Side-chain changes in a minibinder against methylated-DNA--protein-cysteine methyltransferase

Target, a bacterial methylated-DNA--protein-cysteine methyltransferase: MSPQSVVQVATTEIGTPIGAMIAAASETHLLLFEFPHRRMIDTQFERVRRALDCELAPGDSPVFAMLRAQLDEYFAGRRREFTVPLHTPGTPFQMRVWAELQRIPCGTTTTYARVAEAIGQPNAVRAVARANGDNRIAIIIPCHRVIGSNGELVGYGGGLSRKRKLLDLEGRAEALSLFADGPTAARIGL

Starting binder, 94 residues: MSNFKIILEKDGKEYEVEVVEREEDALVLEVDLDGKEFTFDVGIDEDLEPPIFYPFVIAEEIKNEEENEKVKDFIDDFYDELVALAKEYLEENQ

The two are predicted to dock like this:
Amino acid sequence: MSPQSVVQVATTEIGTPIGAMIAAASETHLLLFEFPHRRMIDTQFERVRRALDCELAPGDSPVFAMLRAQLDEYFAGRRREFTVPLHTPGTPFQMRVWAELQRIPCGTTTTYARVAEAIGQPNAVRAVARANGDNRIAIIIPCHRVIGSNGELVGYGGGLSRKRKLLDLEGRAEALSLFADGPTAARIGL
Amino acid sequence: MSNFKIILEKDGKEYEVEVVEREEDALVLEVDLDGKEFTFDVGIDEDLEPPIFYPFVIAEEIKNEEENEKVKDFIDDFYDELVALAKEYLEENQ
């Protein structure tokens, strides 16, 4: 058996306009960013611990400073994309779904069926919904942008109120971006 | 695939939970909460040893905050029991 050094993962709480969230990071990558659900958060910690053979403890990381700054910009409507480095190992199917979620532009939505089509598995709609709900990195991997086929909001681990708030914020940010980039914004004093 | 149903109890109230489908990476469960049937999943992460089992909300029937919270609260209340159910189901149907 080879000797191993134990990887250290810092955890912290990050306040946001939609509530406190729990983050976990190495020195270089964000591993978890999630709402503090009672038992589910313990499961997420266990996944990180076992996937990385690491120890988790309250502490700091340079990733948290980056995350806080980008979240501040996002909630202010000034940021539409995140550049925080992510490390989210999962099954090949999960990773295909999460990669596809990251392609959904801020201010837009898609459906579970369209995600299934995009990853080449159109018959896997419920499995896509499951992978979407099992997202390790809320907001940054934008699982909240996936809605029902008729435009309905459907279940969300952070609650439908939070899902609605995120979508409303992103819609407002999209409108401001169009005004800022065009002659209309100049003419109406924006 | 055999029917698999259990009774869960808390504070004198009973809940009937049924495994209604096995998928590659999950069990699909159903429960009656106050006269309405809800579905949810117990996900199975078999890439780890031992596997991790995680019940969570996926129900497409949830259209409002109250129902979303009701299913989440049920899962929180019976989290360990739902995990144990999934483990038992796999042992008996493997």

The site was rich in arginine. Target Arg126 and Arg130 lay against the binder's sheet and its acidic residues, target Arg47 and Arg50 met a strand and its adjoining loop, and target Arg39 faced the binder's helix. The start of that helix formed hydrogen bonds with the target backbone between Tyr156 and Ser161. All structures and shifts in binding described here were predicted by computation, not measured.

The first mutant, F56M+A59P, was predicted to bind more tightly than the starting design. In a binder loop, Ala59 had only grazed target Gly155, whereas Pro59 rested against target Tyr112, Ala129, Val154 and Gly155. On the preceding strand, Met56 kept the phenylalanine's contacts with target Arg130 and Gly133 but lost Met40. The proline ring may have filled space and stiffened the loop, although neither change was tested alone. This mutant became the current lead.

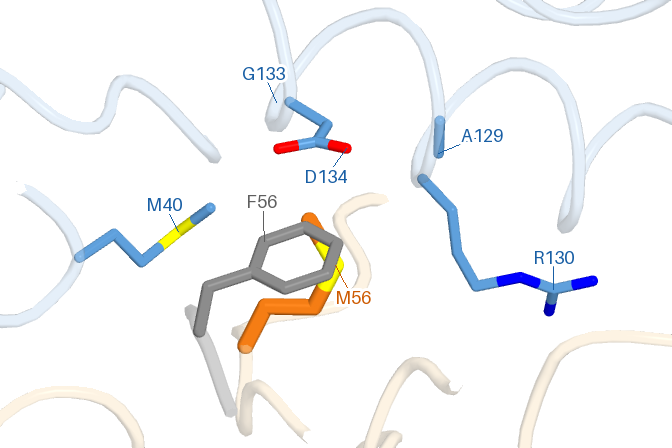
F56M beside target Met40, Arg130 and Gly133, with the old side chain in gray, the new one in orange and target residues in blue. These views use one predicted model apiece and draw its polar contacts as dashes; only those that persist from model to model count as bonds in the text.

With P50G+I62L, computed binding went down relative to the current lead. Gly50, in a binder loop, kept the backbone hydrogen bond to target Arg50 but lost the packing of the proline ring, and binder Leu48 also left that arginine. Leu62, like the isoleucine, only brushed target Val154. A looser loop may have outweighed a new salt bridge from binder Asp47 to target Arg50. Both changes were dropped.

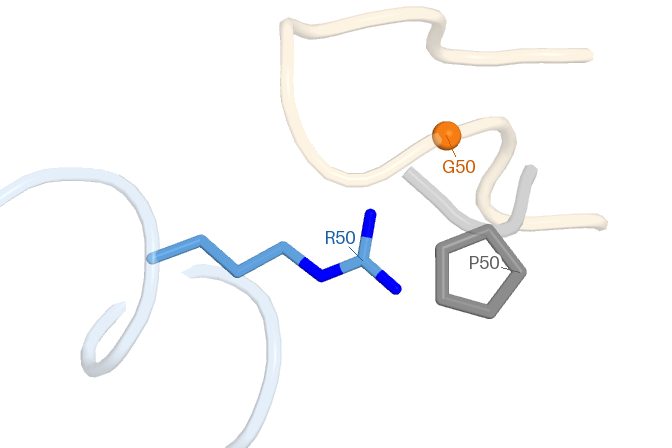
P50G next to target Arg50.

D25E+F40Q was predicted to bind more weakly and was set aside. Binder loop residue Asp25 had formed a salt bridge with target Arg130, while the longer Glu25 hydrogen-bonded to target Thr91 instead. In the binder's sheet, Phe40 had marginal contact with target Arg126, and Gln40 had no lasting target partner. Either the lost charge pair or the removal of an aromatic ring from the sheet could have been responsible.

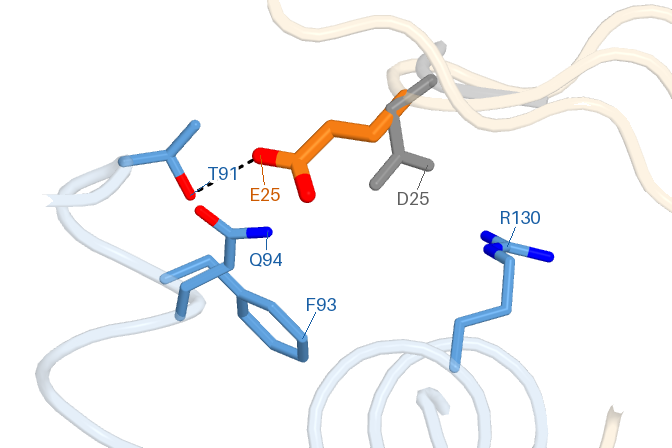
D25E with target Thr91, Phe93, Gln94 and Arg130.

Computed binding went up with I58N. The binder's loop isoleucine had simply leaned on target Arg126, whereas Asn58 kept that contact and added a hydrogen bond to the arginine's backbone. A short, neutral amide probably suited this position because it could satisfy a main-chain polar group, which a hydrocarbon cannot do. Elsewhere, binder Lys72 gained a hydrogen bond to the backbone of target Gly157. The change joined the current lead.

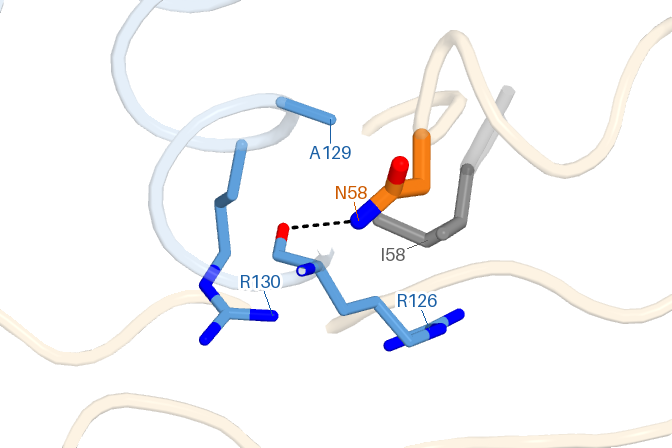
I58N alongside target Arg126, Ala129 and Arg130.

For E60P+Y79L, computed binding fell sharply. Binder Glu60 had lain across target Tyr112, Val125 and Ala129, and Pro60 no longer reached Val125. In the same loop, Asn58 lost its hydrogen bond to the target. On the binder's helix, Leu79 retained packing with target Arg39 and Met40 but lacked the hydroxyl that had bonded to target Thr43. Consecutive prolines may have distorted the loop, adding to the loss at the helix. Neither change was kept.

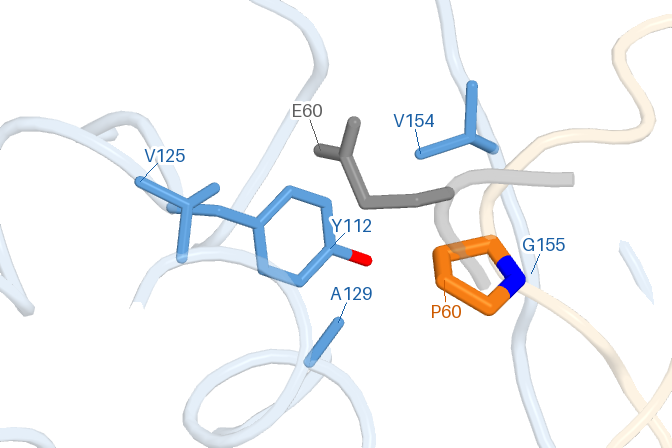
E60P near target Tyr112, Val125 and Ala129.

The mutant I52W+N58E was predicted to bind far more weakly and was discarded. Binder Ile52 had sat on a strand against target Glu46, Arg47 and Arg50, and Asn58 had bonded to the backbone of target Arg126. The mutant could not be placed reliably on the target, so its contacts were unknown. Tryptophan may have been too bulky, and glutamate cannot donate a hydrogen bond as an amide can.

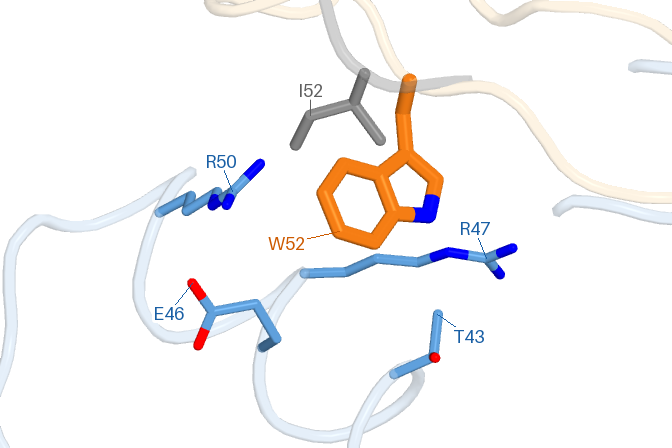
I52W with target Thr43, Glu46, Arg47 and Arg50.

D25W+N58E sent computed binding steeply down, leaving the current lead unchanged. It removed the binder side chains that had paired with target Arg130 and the backbone of target Arg126, and no dependable bound structure emerged. Suspicion fell on N58E, which it shared with the previous mutant, but that change was not examined alone.

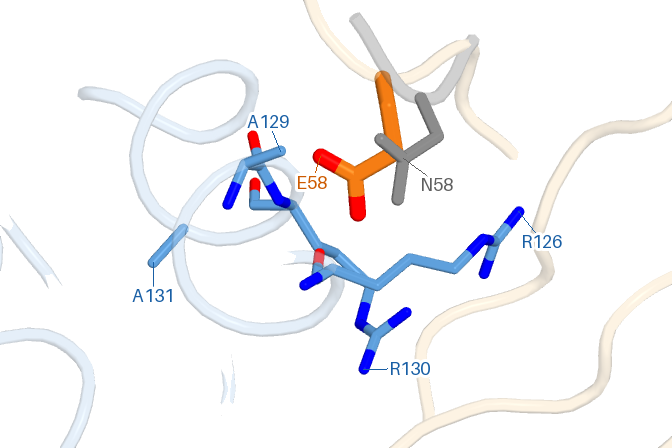
N58E, with the mutant laid onto the earlier design's pose, near target Arg126, Ala129, Arg130 and Ala131.

D80E lowered computed binding and was not retained. Aspartate and glutamate at this position on the binder's helix both formed a salt bridge with target Arg39. Neighbouring binder Tyr79 lost contact with target Met40, while binder Tyr54 gained a hydrogen bond to target Asp134. The contacts did not clearly explain the preference for the shorter acid.

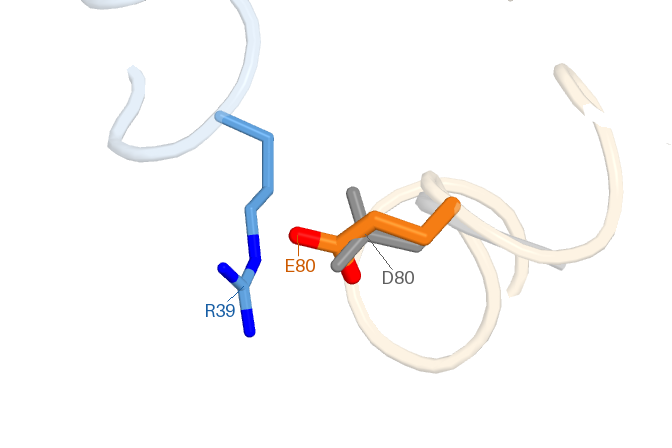
D80E opposite target Arg39.

Tighter binding was predicted for E49D+E60M, which became the current lead. Binder loop residue 49 kept its backbone hydrogen bond to target Arg50, and Met60 covered the same target residues as the glutamate had: Tyr112, Val125 and Ala129. The unchanged partners offered no direct explanation. That patch is largely nonpolar, so a flexible, uncharged methionine plausibly suited it better than a carboxylate, although E49D may also have contributed.

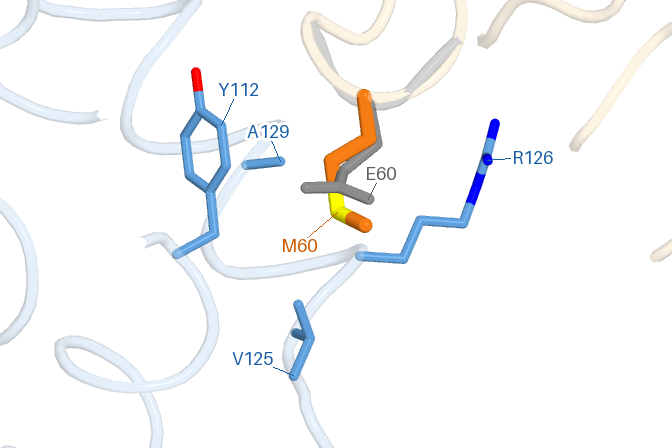
E60M beside target Tyr112, Val125, Arg126 and Ala129.

With P55M, computed binding dropped a long way, and the proline was kept. Binder Pro55 had made only glancing contact with target Met40, and the mutant gave no trustworthy complex to inspect. The proline lay between the interface residues Tyr54 and Met56, so it may have shaped the binder strand that presented them.

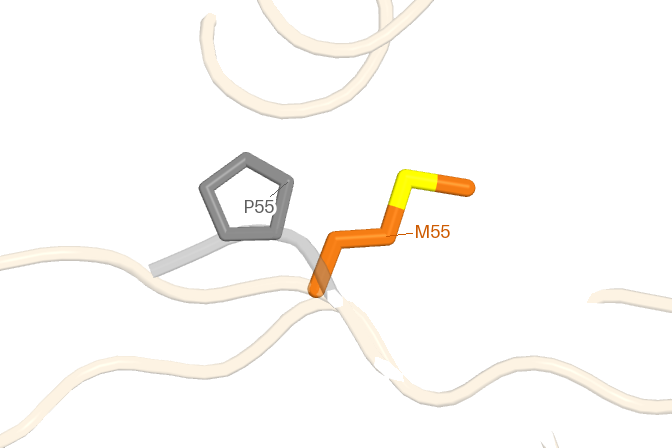
P55M, with no target residue near enough to be drawn.

D41S was predicted to bind much more weakly and was rejected. From the binder's sheet, Asp41 had formed salt bridges with target Arg126 and Arg130, whereas Ser41 scarcely reached Arg130. The binder loop carrying Asn58, Pro59 and Ile62 also lost contacts, including a backbone hydrogen bond to target Gly155. This single change suggested that an acid between the arginines anchored the surrounding interface.

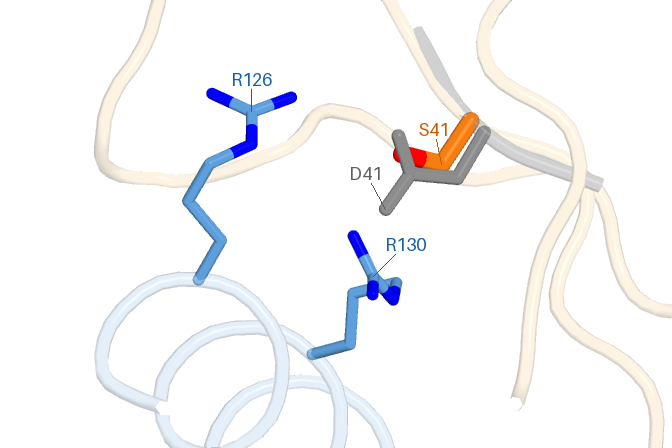
D41S with target Arg126 and Arg130.

Computed binding went down for G43E+Y79N, so the current lead stood. Replacing a strand glycine that hardly met the target, binder Glu43 gained a salt bridge with target Arg47 and packing with Arg130, but came close to the like-charged target Asp134. Binder Asn79 hydrogen-bonded to target Arg39 while giving up Met40 and Thr43, and binder Tyr54 shifted away from target Arg47 and Asp134. Repulsion and displaced packing may have cost more than the new bonds returned.

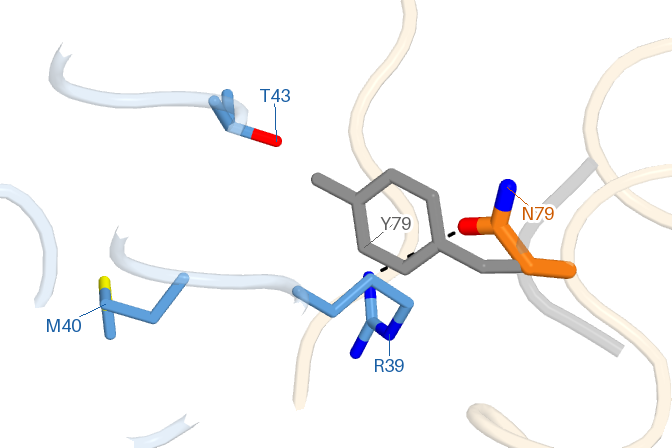
Y79N near target Arg39, Met40 and Thr43.

F40L+E65R reduced computed binding and was not carried forward. Near the start of the binder's helix, Glu65 had rested on target Leu160 and accepted a hydrogen bond from the backbone of target Ser161. Arg65, whose side chain is a donor, lost that bond and merely skimmed Leu160. Binder Leu40 made no persistent target contact. The missing acceptor was a plausible cause, though removing Phe40 could also have mattered.

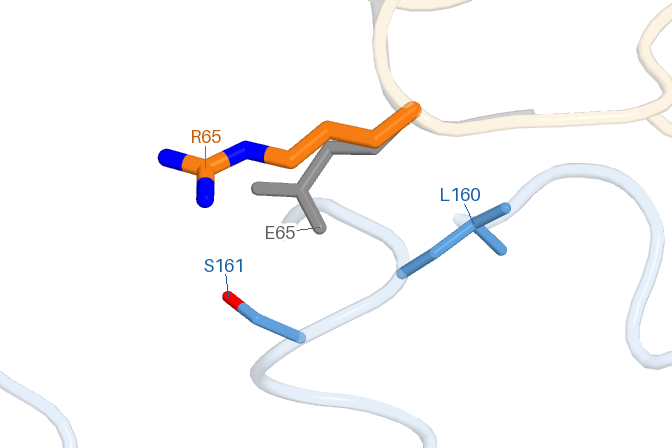
E65R next to target Leu160 and Ser161.

D25E+Y54W left computed binding about level, and neither change was adopted. Binder Glu25 again exchanged the salt bridge with target Arg130 for a hydrogen bond to target Thr91. In the sheet, Trp54 kept the tyrosine's contacts with target Met40, Arg47 and Asp134 and extended to Arg130. There appeared to be room for the larger ring, although opposing effects of the two changes could have cancelled.

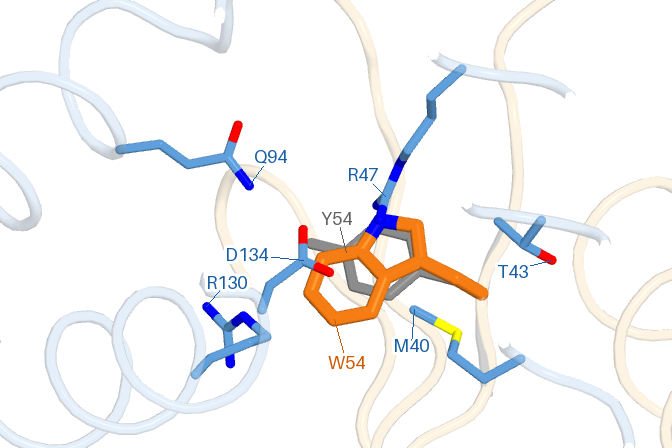
Y54W among target Met40, Arg47, Arg130 and Asp134.

Weaker binding was predicted for K63E+Y79H, which was dropped. Binder loop residue Lys63 had only lightly touched the target, but Glu63 put a negative charge near target Glu152. On the helix, His79 stayed against target Arg39 without the tyrosine's contacts to Met40 and Thr43. Charge repulsion, the shorter ring or both may have accounted for the decline.

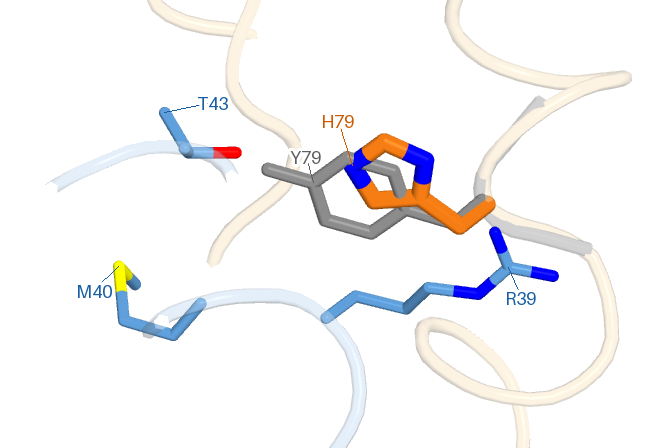
Y79H with target Arg39, Met40 and Thr43.

With D25Q, computed binding was essentially unchanged, and the current lead kept its aspartate. Binder Gln25 settled against target Thr91 in place of the salt bridge to target Arg130. That bridge therefore seemed dispensable, which made F40Q the likelier source of the earlier decline with D25E+F40Q.

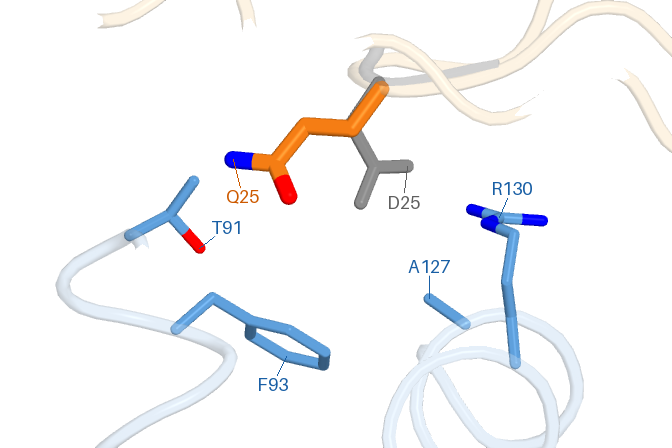
D25Q near target Thr91, Phe93, Ala127 and Arg130.

The best design overall carried E49D+F56M+I58N+A59P+E60M and was predicted to bind far more tightly than the starting design, through a confidently modelled interface.

Final binder: MSNFKIILEKDGKEYEVEVVEREEDALVLEVDLDGKEFTFDVGIDEDLDPPIFYPMVNPMEIKNEEENEKVKDFIDDFYDELVALAKEYLEENQ

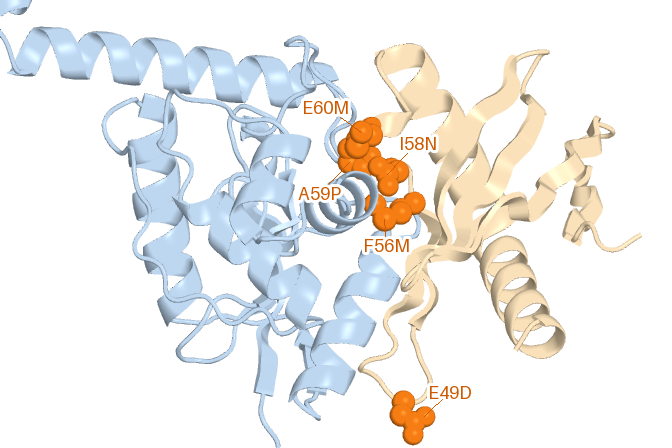
The whole final complex, with the target in pale blue, the binder in pale orange and the side chains that differ from the start as orange spheres.

Taken together, the predictions favored a binder that met the target's arginines with precisely placed acids. The clearest case was binder Asp41, between target Arg126 and Arg130. Aspartate was also preferred to glutamate at binder position 80, opposite target Arg39, whereas the charge at position 25 was optional. In the binder loop at 58 to 60, they favored a small amide to bond with the backbone of target Arg126, followed by proline and methionine over the surface around target Tyr112, Val125, Ala129 and Gly155. Of these loop gains, only that of Asn58 was isolated.

The favored binder also had methionine at 56 and retained proline at 50 and 55, isoleucine at 52, aromatic rings at 40 and 54, a hydrogen-bond acceptor at 65, and a tyrosine at 79 spanning target Arg39, Met40 and Thr43. Except for Pro55, the evidence for these came from paired changes. With the same reservation, the predictions argued against bulk at binder position 52, glutamate at 58, proline at 60, and acids at 43 or 63, where they approached the target's own Asp134 and Glu152.